Designing a nanobody against an FDX-ACB domain-containing protein

The target is an FDX-ACB domain-containing protein from the Parcubacteria group, or possibly one domain of it: MTKLVVDIKQEIIAIGCELHIDCVDELIQDGSKYSSLWGANIYPDKKIDFVSLINIRPKENNRSMEIQDEKIKEKVKNIIEKLLF

The starting nanobody, numbered sequentially along its chain, is: EVQLVESGGGVVQPGGSLRLSCAASGFTSDDDFMYWYRQAAGIERELIAAIIRGGATDYVDSVKGRFTISRDNSENTMYLQMNSLRAEDTGLYYCARTDLARLLAGGPMYLIWGQGTLVTVSS

Backbone model:
């Protein structure tokens, strides 16, 4: 399992962090906004899950570690597949 | 502004346990991330565990299963329970905090830091 964070606005990825927040920090230093950043994980069989501590943002209606907005989840999936697969 | 004070560090034998505390003061009712970092001599600080105000946690692999981060929001205190301690866990342990509302409003990732508490694991 490899952790990654996707900037869905700039369509870039930070990958290989030990915690998702490390990838967030890297992307913010590179100019990303937290509101565009979503955490995910990839597996050796190219499966993707959308589970990360950083996805929890109660005031923006994401109350679990999983991405709850299906449009955002689909954007994250598509960016991962385009750039990494 | 929030201030953080760590305590609970000390000298312990390999295989032993310690519980670290991070007391937060000031305005602490907002959603946030809180963290434990550690720094061994000659090495950059490394993030080892994170917790959000709602209680969800994450850990680096080197401490997973041995360390437990928790928080008591009514006491504005975060904890790190460290079990099965090893010599390589020796270092200065820092707590840190980031305000989630500032991050979501487009602010940079500002960490506020405690002063650190020393953990020494030796025979």

All structures and outcomes here are computed predictions rather than measurements, and real binding may differ.

1. What happens when the binder takes two aromatic mutations, T57F in CDR2 and P108Y in CDR3? Result: Predicted affinity decreases sharply. Binder T57 only grazes target L53, and binder P108 grazes target I28, yet the variant has no reliable docked structure. Proline restricts the backbone, so losing it may alter the shape of CDR3, but either mutation could be responsible. The starting design remains the running best.

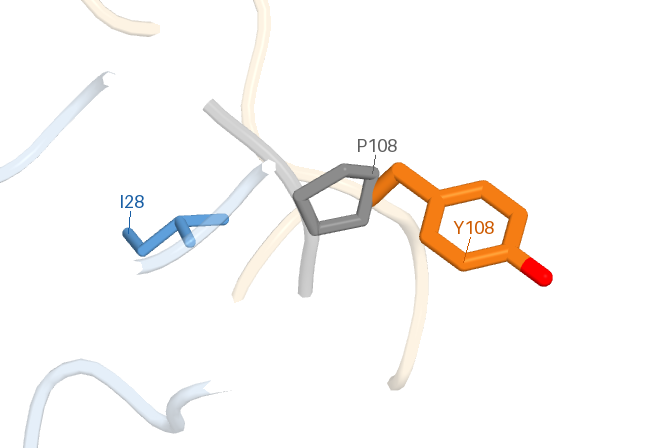
Binder P108Y beside target I28, overlaid on the earlier pose, with the old side chain gray, the new one orange and the target blue. Each close-up shows one of several predicted models, with close polar atoms joined by dashes; only those that persist from model to model count as bonds in the text.

2. How does the binder fare with F33Y in CDR1 and D58V in CDR2? Result: The pair is predicted to be strongly deleterious. Binder F33 sits against target I21, Y34, L53 and I54, while binder D58 rests on target L19. After the mutations, the nanobody cannot be placed with confidence. A tyrosine hydroxyl may be costly in that largely hydrophobic patch, and valine removes the polar group at position 58; the two effects cannot be separated.

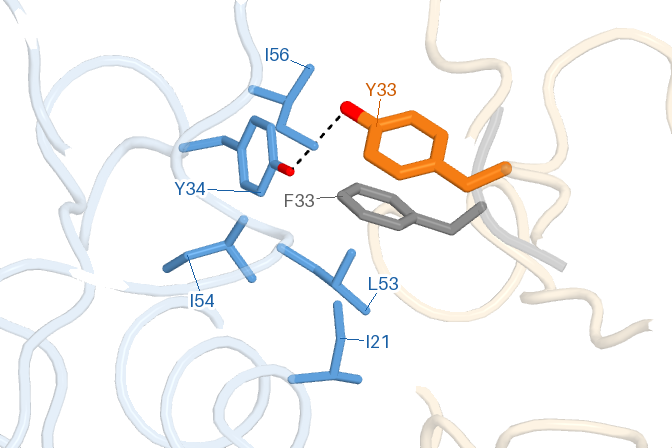
Binder F33Y among target I21, Y34, L53, I54 and I56.

3. What about Y59W in the binder's CDR2 together with P108V in CDR3? Result: These mutations are expected to hurt badly. The original residues make only light contact, binder Y59 with target L19 and binder P108 with target I28, and the variant's placement is uncertain. Those contacts do not explain so large a loss, although a second setback involving P108 hints that the proline supports its loop.

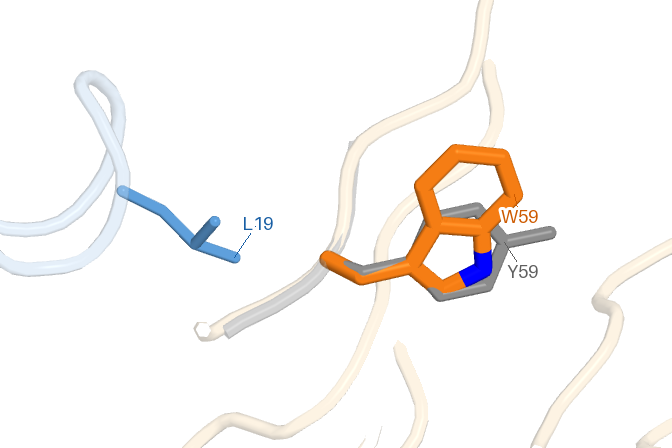
Binder Y59W near target L19, superimposed on the earlier pose.

4. Does the single CDR3 mutation G106N help or hurt? Result: It is predicted to destabilize the complex greatly. Binder G106 just brushes target K33, and with asparagine there no dependable binding mode emerges. Glycine fits tight spaces and adopts backbone angles that are difficult for most residues, so the loop may need its small size or its flexibility.

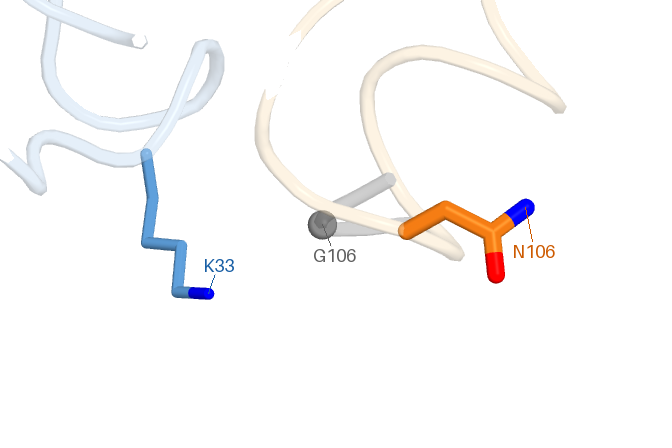
Binder G106N near target K33, laid over the earlier pose.

5. What follows from I52S, which puts a small polar side chain in the binder's CDR2? Result: Predicted affinity increases, and this variant becomes the running best. Binder I52 presses against target L53 and I56, whereas serine only skims them. Elsewhere, binder L100 gains packing against target R57, and binder F33 loses its packing with target I21, Y34 and I54 while keeping L53. One reading is that the smaller residue lets the loops settle differently, which outweighs the lost contacts.

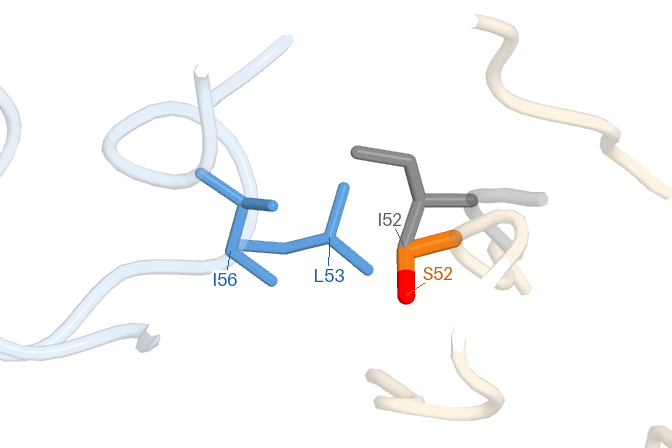
Binder I52S beside target L53 and I56.

6. With S52 carried forward, what do D58Q in CDR2 and M109D in CDR3 do? Result: The variant is far inferior by the score. In the running best, binder D58 lies against target L19, and binder M109 spans target I21, V24, D25 and I28. The variant yields no trustworthy arrangement. Aspartate at 109 would bring a negative charge to hydrophobic residues and the acidic target D25, a plausible penalty, though D58Q may contribute.

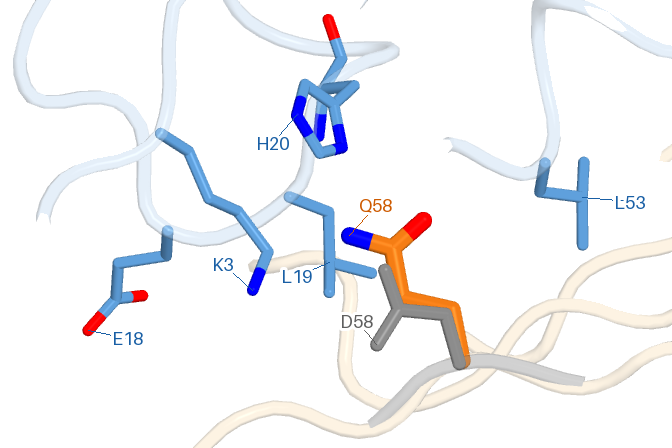
Binder D58Q on the earlier pose, with target K3, E18, L19, H20 and L53.

7. How does the complex respond to binder Y59Q in CDR2 and L103R in CDR3? Result: A large destabilization is predicted. Binder L103 leans on target Y34, binder Y59 lightly meets target L19, and the mutated nanobody has no well-defined position. Leucine suits an aromatic ring, and a long, charged arginine may fit it less well. Losing the ring at binder position 59 could also matter.

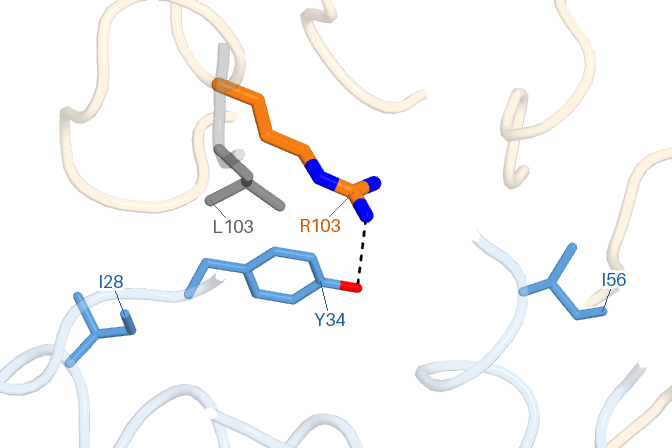
Binder L103R with target I28, Y34 and I56.

8. What is the effect of D58E in the binder's CDR2 combined with M109L in CDR3? Result: The pair is predicted to be beneficial, and both mutations join I52S in the running best. Where binder D58 simply rests on target L19, E58 lies against target L19 and L53, and forms hydrogen bonds to the backbones of target H20 and L53 and to the H20 side chain. Binder L109 keeps methionine's packing with target I21 and D25 but not V24 or I28, and binder L104 loses its packing with target S35. Glutamate's extra methylene probably brings its carboxylate within reach of the new partners, although neither mutation is tested alone.

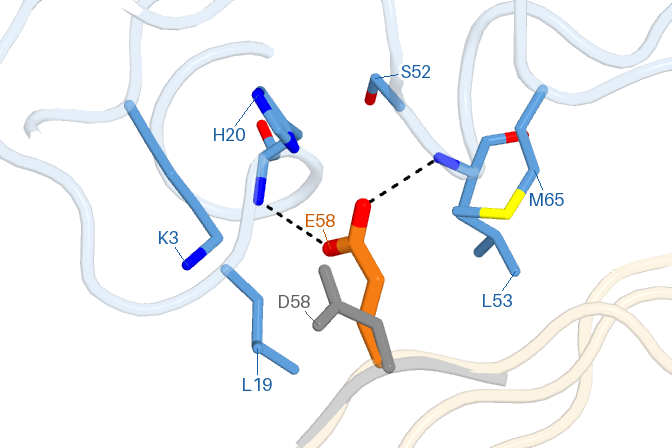
Binder D58E amid target K3, L19, H20, S52, L53 and M65.

9. What comes of the neighboring CDR2 mutations T57V and E58R? Result: Predicted affinity decreases steeply. Binder T57 has only glancing contact with target L53 and M65, while binder E58 holds the hydrogen bonds to target H20 and L53. No convincing complex is obtained for the variant. Arginine reverses the charge and its side chain cannot replace a carboxylate as an acceptor, which makes E58R the likelier cause without clearing T57V.

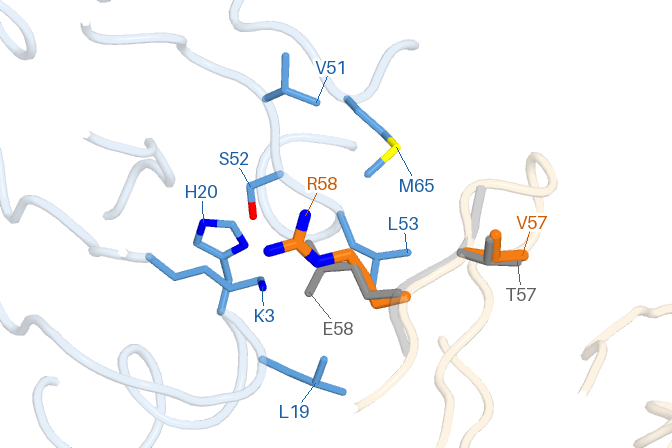
Binder E58R and T57V overlaid on the earlier pose, near target residues including L19, H20, L53 and M65.

10. Where do D31K in CDR1 and L103V in CDR3 take the binder? Result: Together they are expected to hurt severely. Binder D31 sits against target P58 and binder L103 against target Y34, but the variant's contacts cannot be assigned reliably. Lysine might be repelled by nearby target K59, and the shorter valine might fall short of target Y34. Either could account for the loss.

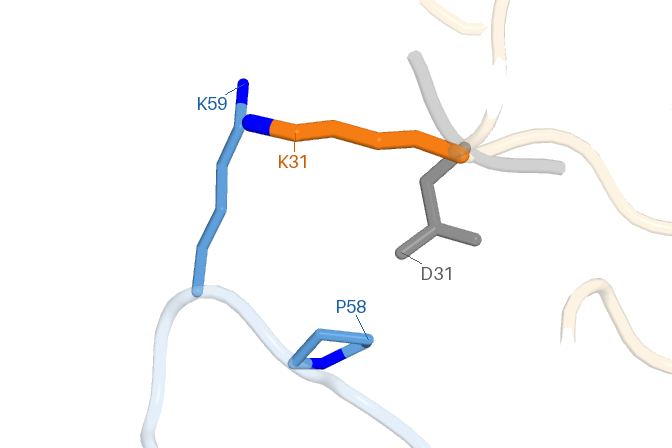
Binder D31K placed on the earlier pose beside target P58 and K59.

11. How do binder Y35L in CDR1 and S52K in CDR2 compare with the running best? Result: By the score, this variant is much inferior. Binder Y35 covers target I21, and binder S52 sits at the edge of contact with target L53 and I56. With both replaced, the docking becomes uncertain. Lysine would put bulk and charge beside hydrophobic residues, while leucine may not cover target I21 as the ring does.

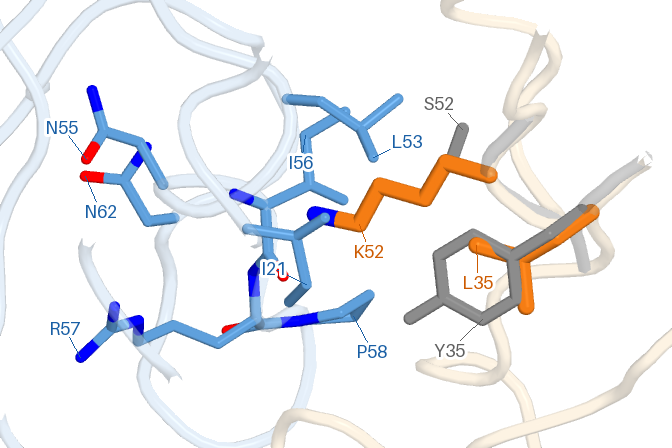
Binder Y35L and S52K on the earlier pose, with target residues including I21, L53 and I56.

12. What if the binder's CDR2 receives E58S and Y59M? Result: The combination is predicted to be highly deleterious. Binder E58 hydrogen-bonds to target H20 and L53, binder Y59 grazes target L19, and the variant settles into no clear orientation. Serine is probably too short to reach glutamate's partners. Every variant that replaces Y59 also fares poorly, though always alongside another mutation, so its role stays open.

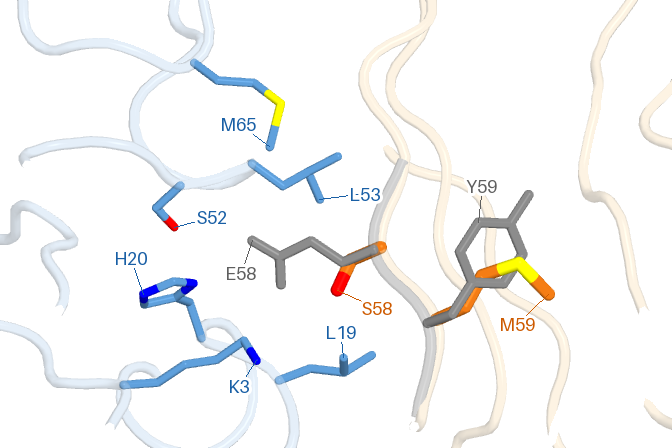
Binder E58S and Y59M superimposed on the earlier pose, near target residues including L19, H20 and L53.

13. What do T57W in CDR2 and T98S in CDR3 bring to the binder? Result: They are predicted to stabilize the complex, and both are carried into the running best. Binder W57 only brushes target L53 and M65, as threonine does, and neither residue at binder position 98 makes steady contact with the target. The contacts do not explain the gain, and neither mutation can be credited alone.

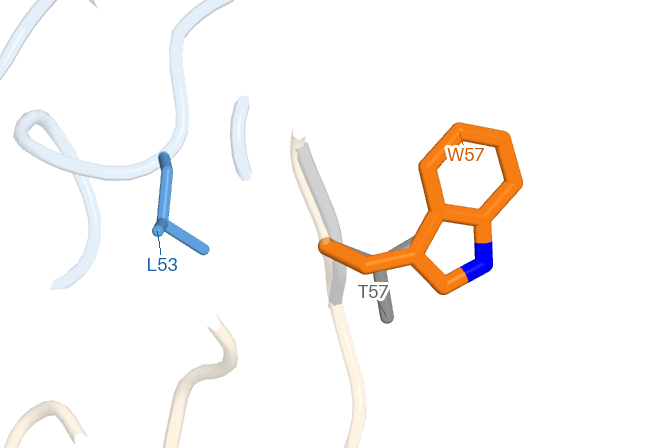
Binder T57W next to target L53.

14. How does the CDR2 mutation S52M perform on its own? Result: There is a large decrease in predicted affinity. Binder M52 packs against target I56, which serine only skims, but binder E58 loses its packing with target L19 and H20, and binder L100 loses its packing with target R57. The larger side chain seems to gain a local contact by displacing others. This agrees with I52S, where reducing the size of the same residue is expected to help.

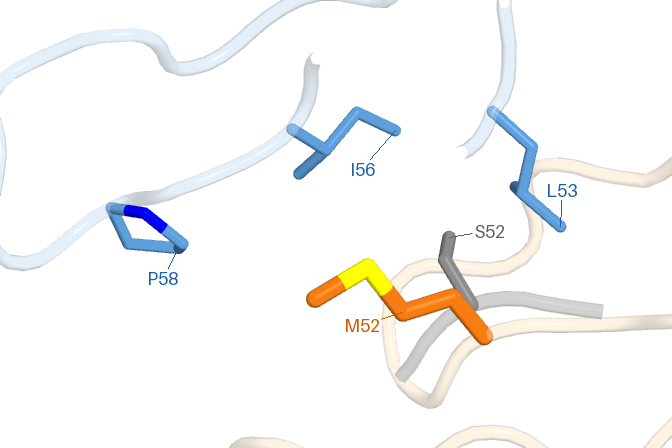
Binder S52M with target L53, I56 and P58.

15. What happens when the binder's CDR1 takes both D31F and F33Y? Result: The complex is predicted to be greatly destabilized. In the running best, binder D31 meets target P58 and binder F33 meets target L53; the variant gives no credible geometry to compare. This is the second poor outcome involving F33Y, consistent with an unwelcome hydroxyl, but exchanging a small acid for a large hydrophobic ring at 31 could be enough.

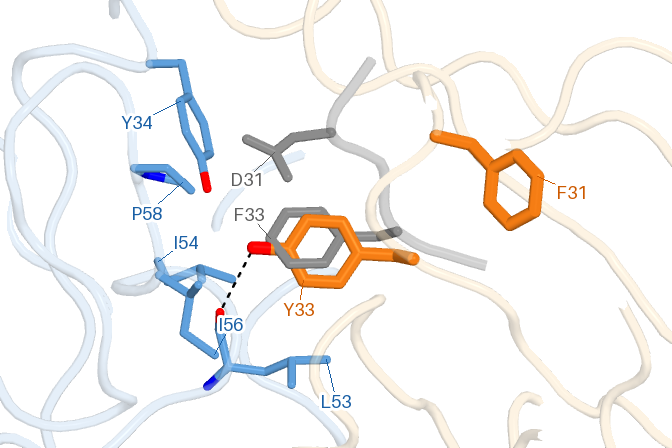
Binder F33Y and D31F among target Y34, L53, I54, I56 and P58.

16. Do two smaller binder residues, from F33T in CDR1 and A50G in CDR2, help or hurt? Result: They are expected to hurt considerably. Binder T33 only grazes target L53, on which phenylalanine rests. Binder A50 lightly touches target L19 and L53, and glycine keeps only the latter. Binder E58 also loses its packing with target L19 and H20 and its hydrogen bond to the H20 backbone. Removing bulk here may loosen the support around the glutamate.

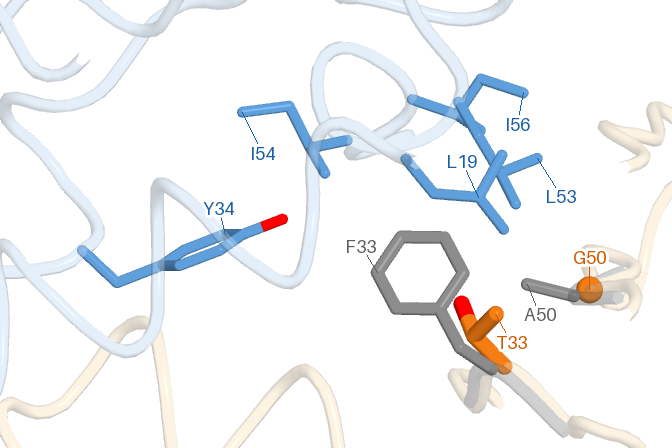
Binder F33T and A50G with target L19, Y34, L53, I54 and I56.

17. What does D31I do as a lone mutation in CDR1? Result: It is predicted to be very deleterious. Binder D31 lies against target P58, and with isoleucine the nanobody can no longer be docked reliably. A hydrophobic residue might seem a natural partner for proline, so the outcome suggests that aspartate supplies something more, perhaps a charge that complements nearby target R57 and K59, or a favorable loop shape.

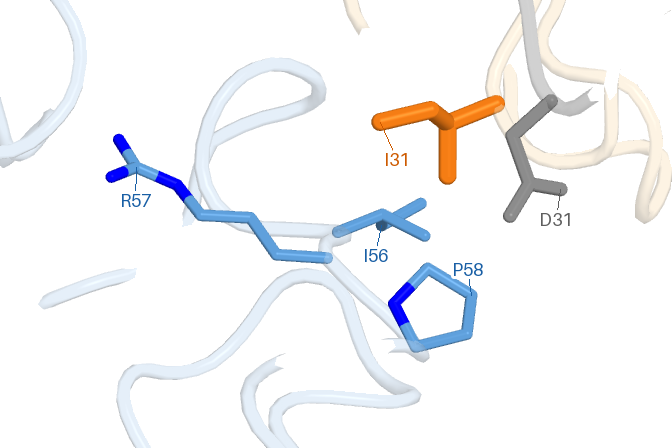
Binder D31I beside target I56, R57 and P58.

18. How does the binder respond to D31N in CDR1 with A50K in CDR2? Result: Predicted affinity decreases greatly. Binder D31 contacts target P58, binder A50 just reaches target L19 and L53, and the variant's binding mode is unresolved. Asparagine keeps roughly the shape of aspartate without its charge, but this is no clean test of charge, because lysine at 50 may itself crowd the target's leucines.

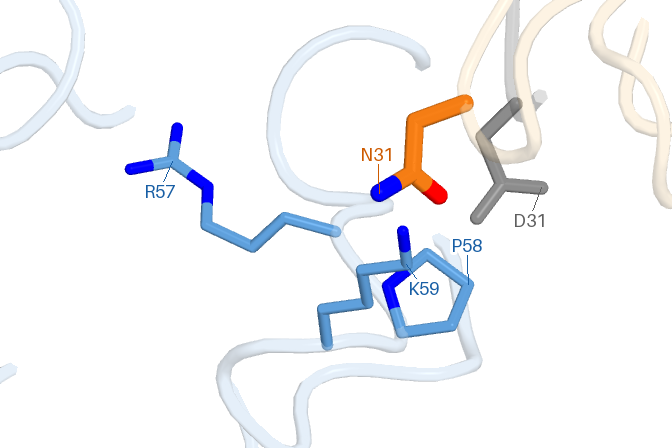
Binder D31N laid over the earlier pose, near target R57, P58 and K59.

19. What is the effect of F33S alone in the binder's CDR1? Result: The variant is far inferior to the running best by the score. Binder F33 rests on target L53, and serine leaves the complex without a dependable structure. This single mutation indicates that the phenylalanine matters even with the narrower contact it has after I52S, probably because a small polar residue cannot cover the leucine.

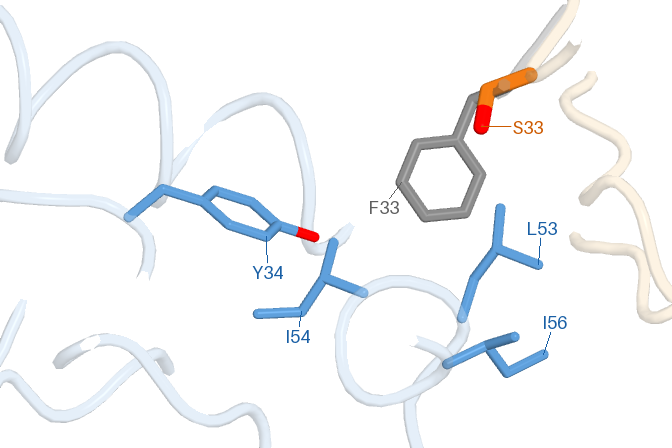
Binder F33S on the earlier pose, with target Y34, L53, I54 and I56.

The overall best is variant 13, which carries I52S, T57W, D58E, T98S and M109L. It is far superior to the starting design by the score, and its interface is predicted with confidence.

Its sequence is: EVQLVESGGGVVQPGGSLRLSCAASGFTSDDDFMYWYRQAAGIERELIAAISRGGAWEYVDSVKGRFTISRDNSENTMYLQMNSLRAEDTGLYYCARSDLARLLAGGPLYLIWGQGTLVTVSS

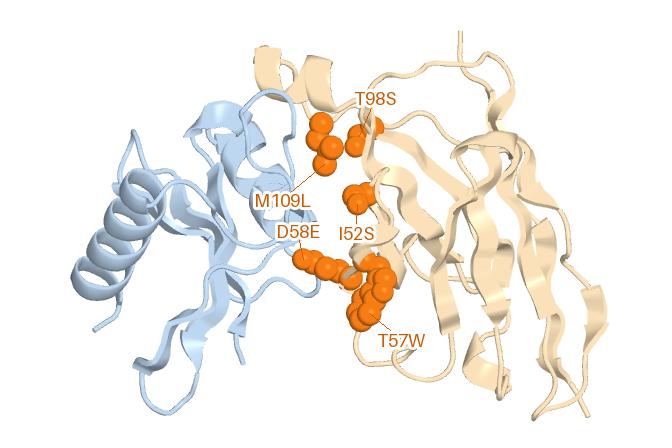
The whole final complex, with the target pale blue, the binder pale orange and the side chains that differ from the start as orange spheres.

What does this target want from a binder? The predictions favor hydrophobic packing around a polar anchor. That anchor appears to be glutamate at binder position 58, long enough to lie against target L19 and hydrogen-bond with target H20 and L53. Single mutations support phenylalanine at binder 33 against target L53, aspartate at binder 31 beside target P58, a small residue such as serine at binder 52, and glycine at binder 106.

The rest of the modelled interface is mostly nonpolar on the binder's side. Binder Y35 and L109 cover target I21, and binder L100, L103 and L104 gather around target Y34, with L100 and L104 also reaching target R57. Binder framework residues L47 and V60 meet target L19, and binder A56 meets target M65. These positions are untested or changed only in pairs, so their requirements are less certain, as are the separate merits of binder W57 and S98.

On the binder, the predictions argue against bulk at 52, a small polar residue at 33, isoleucine at 31 and asparagine at 106. More tentatively, from paired mutations, they disfavor removing the acid at 58, introducing charge at 50, 103 or 109, and replacing Y59 or P108. They favor side chains that preserve the fit of the whole interface, even where a larger one would make more contact locally.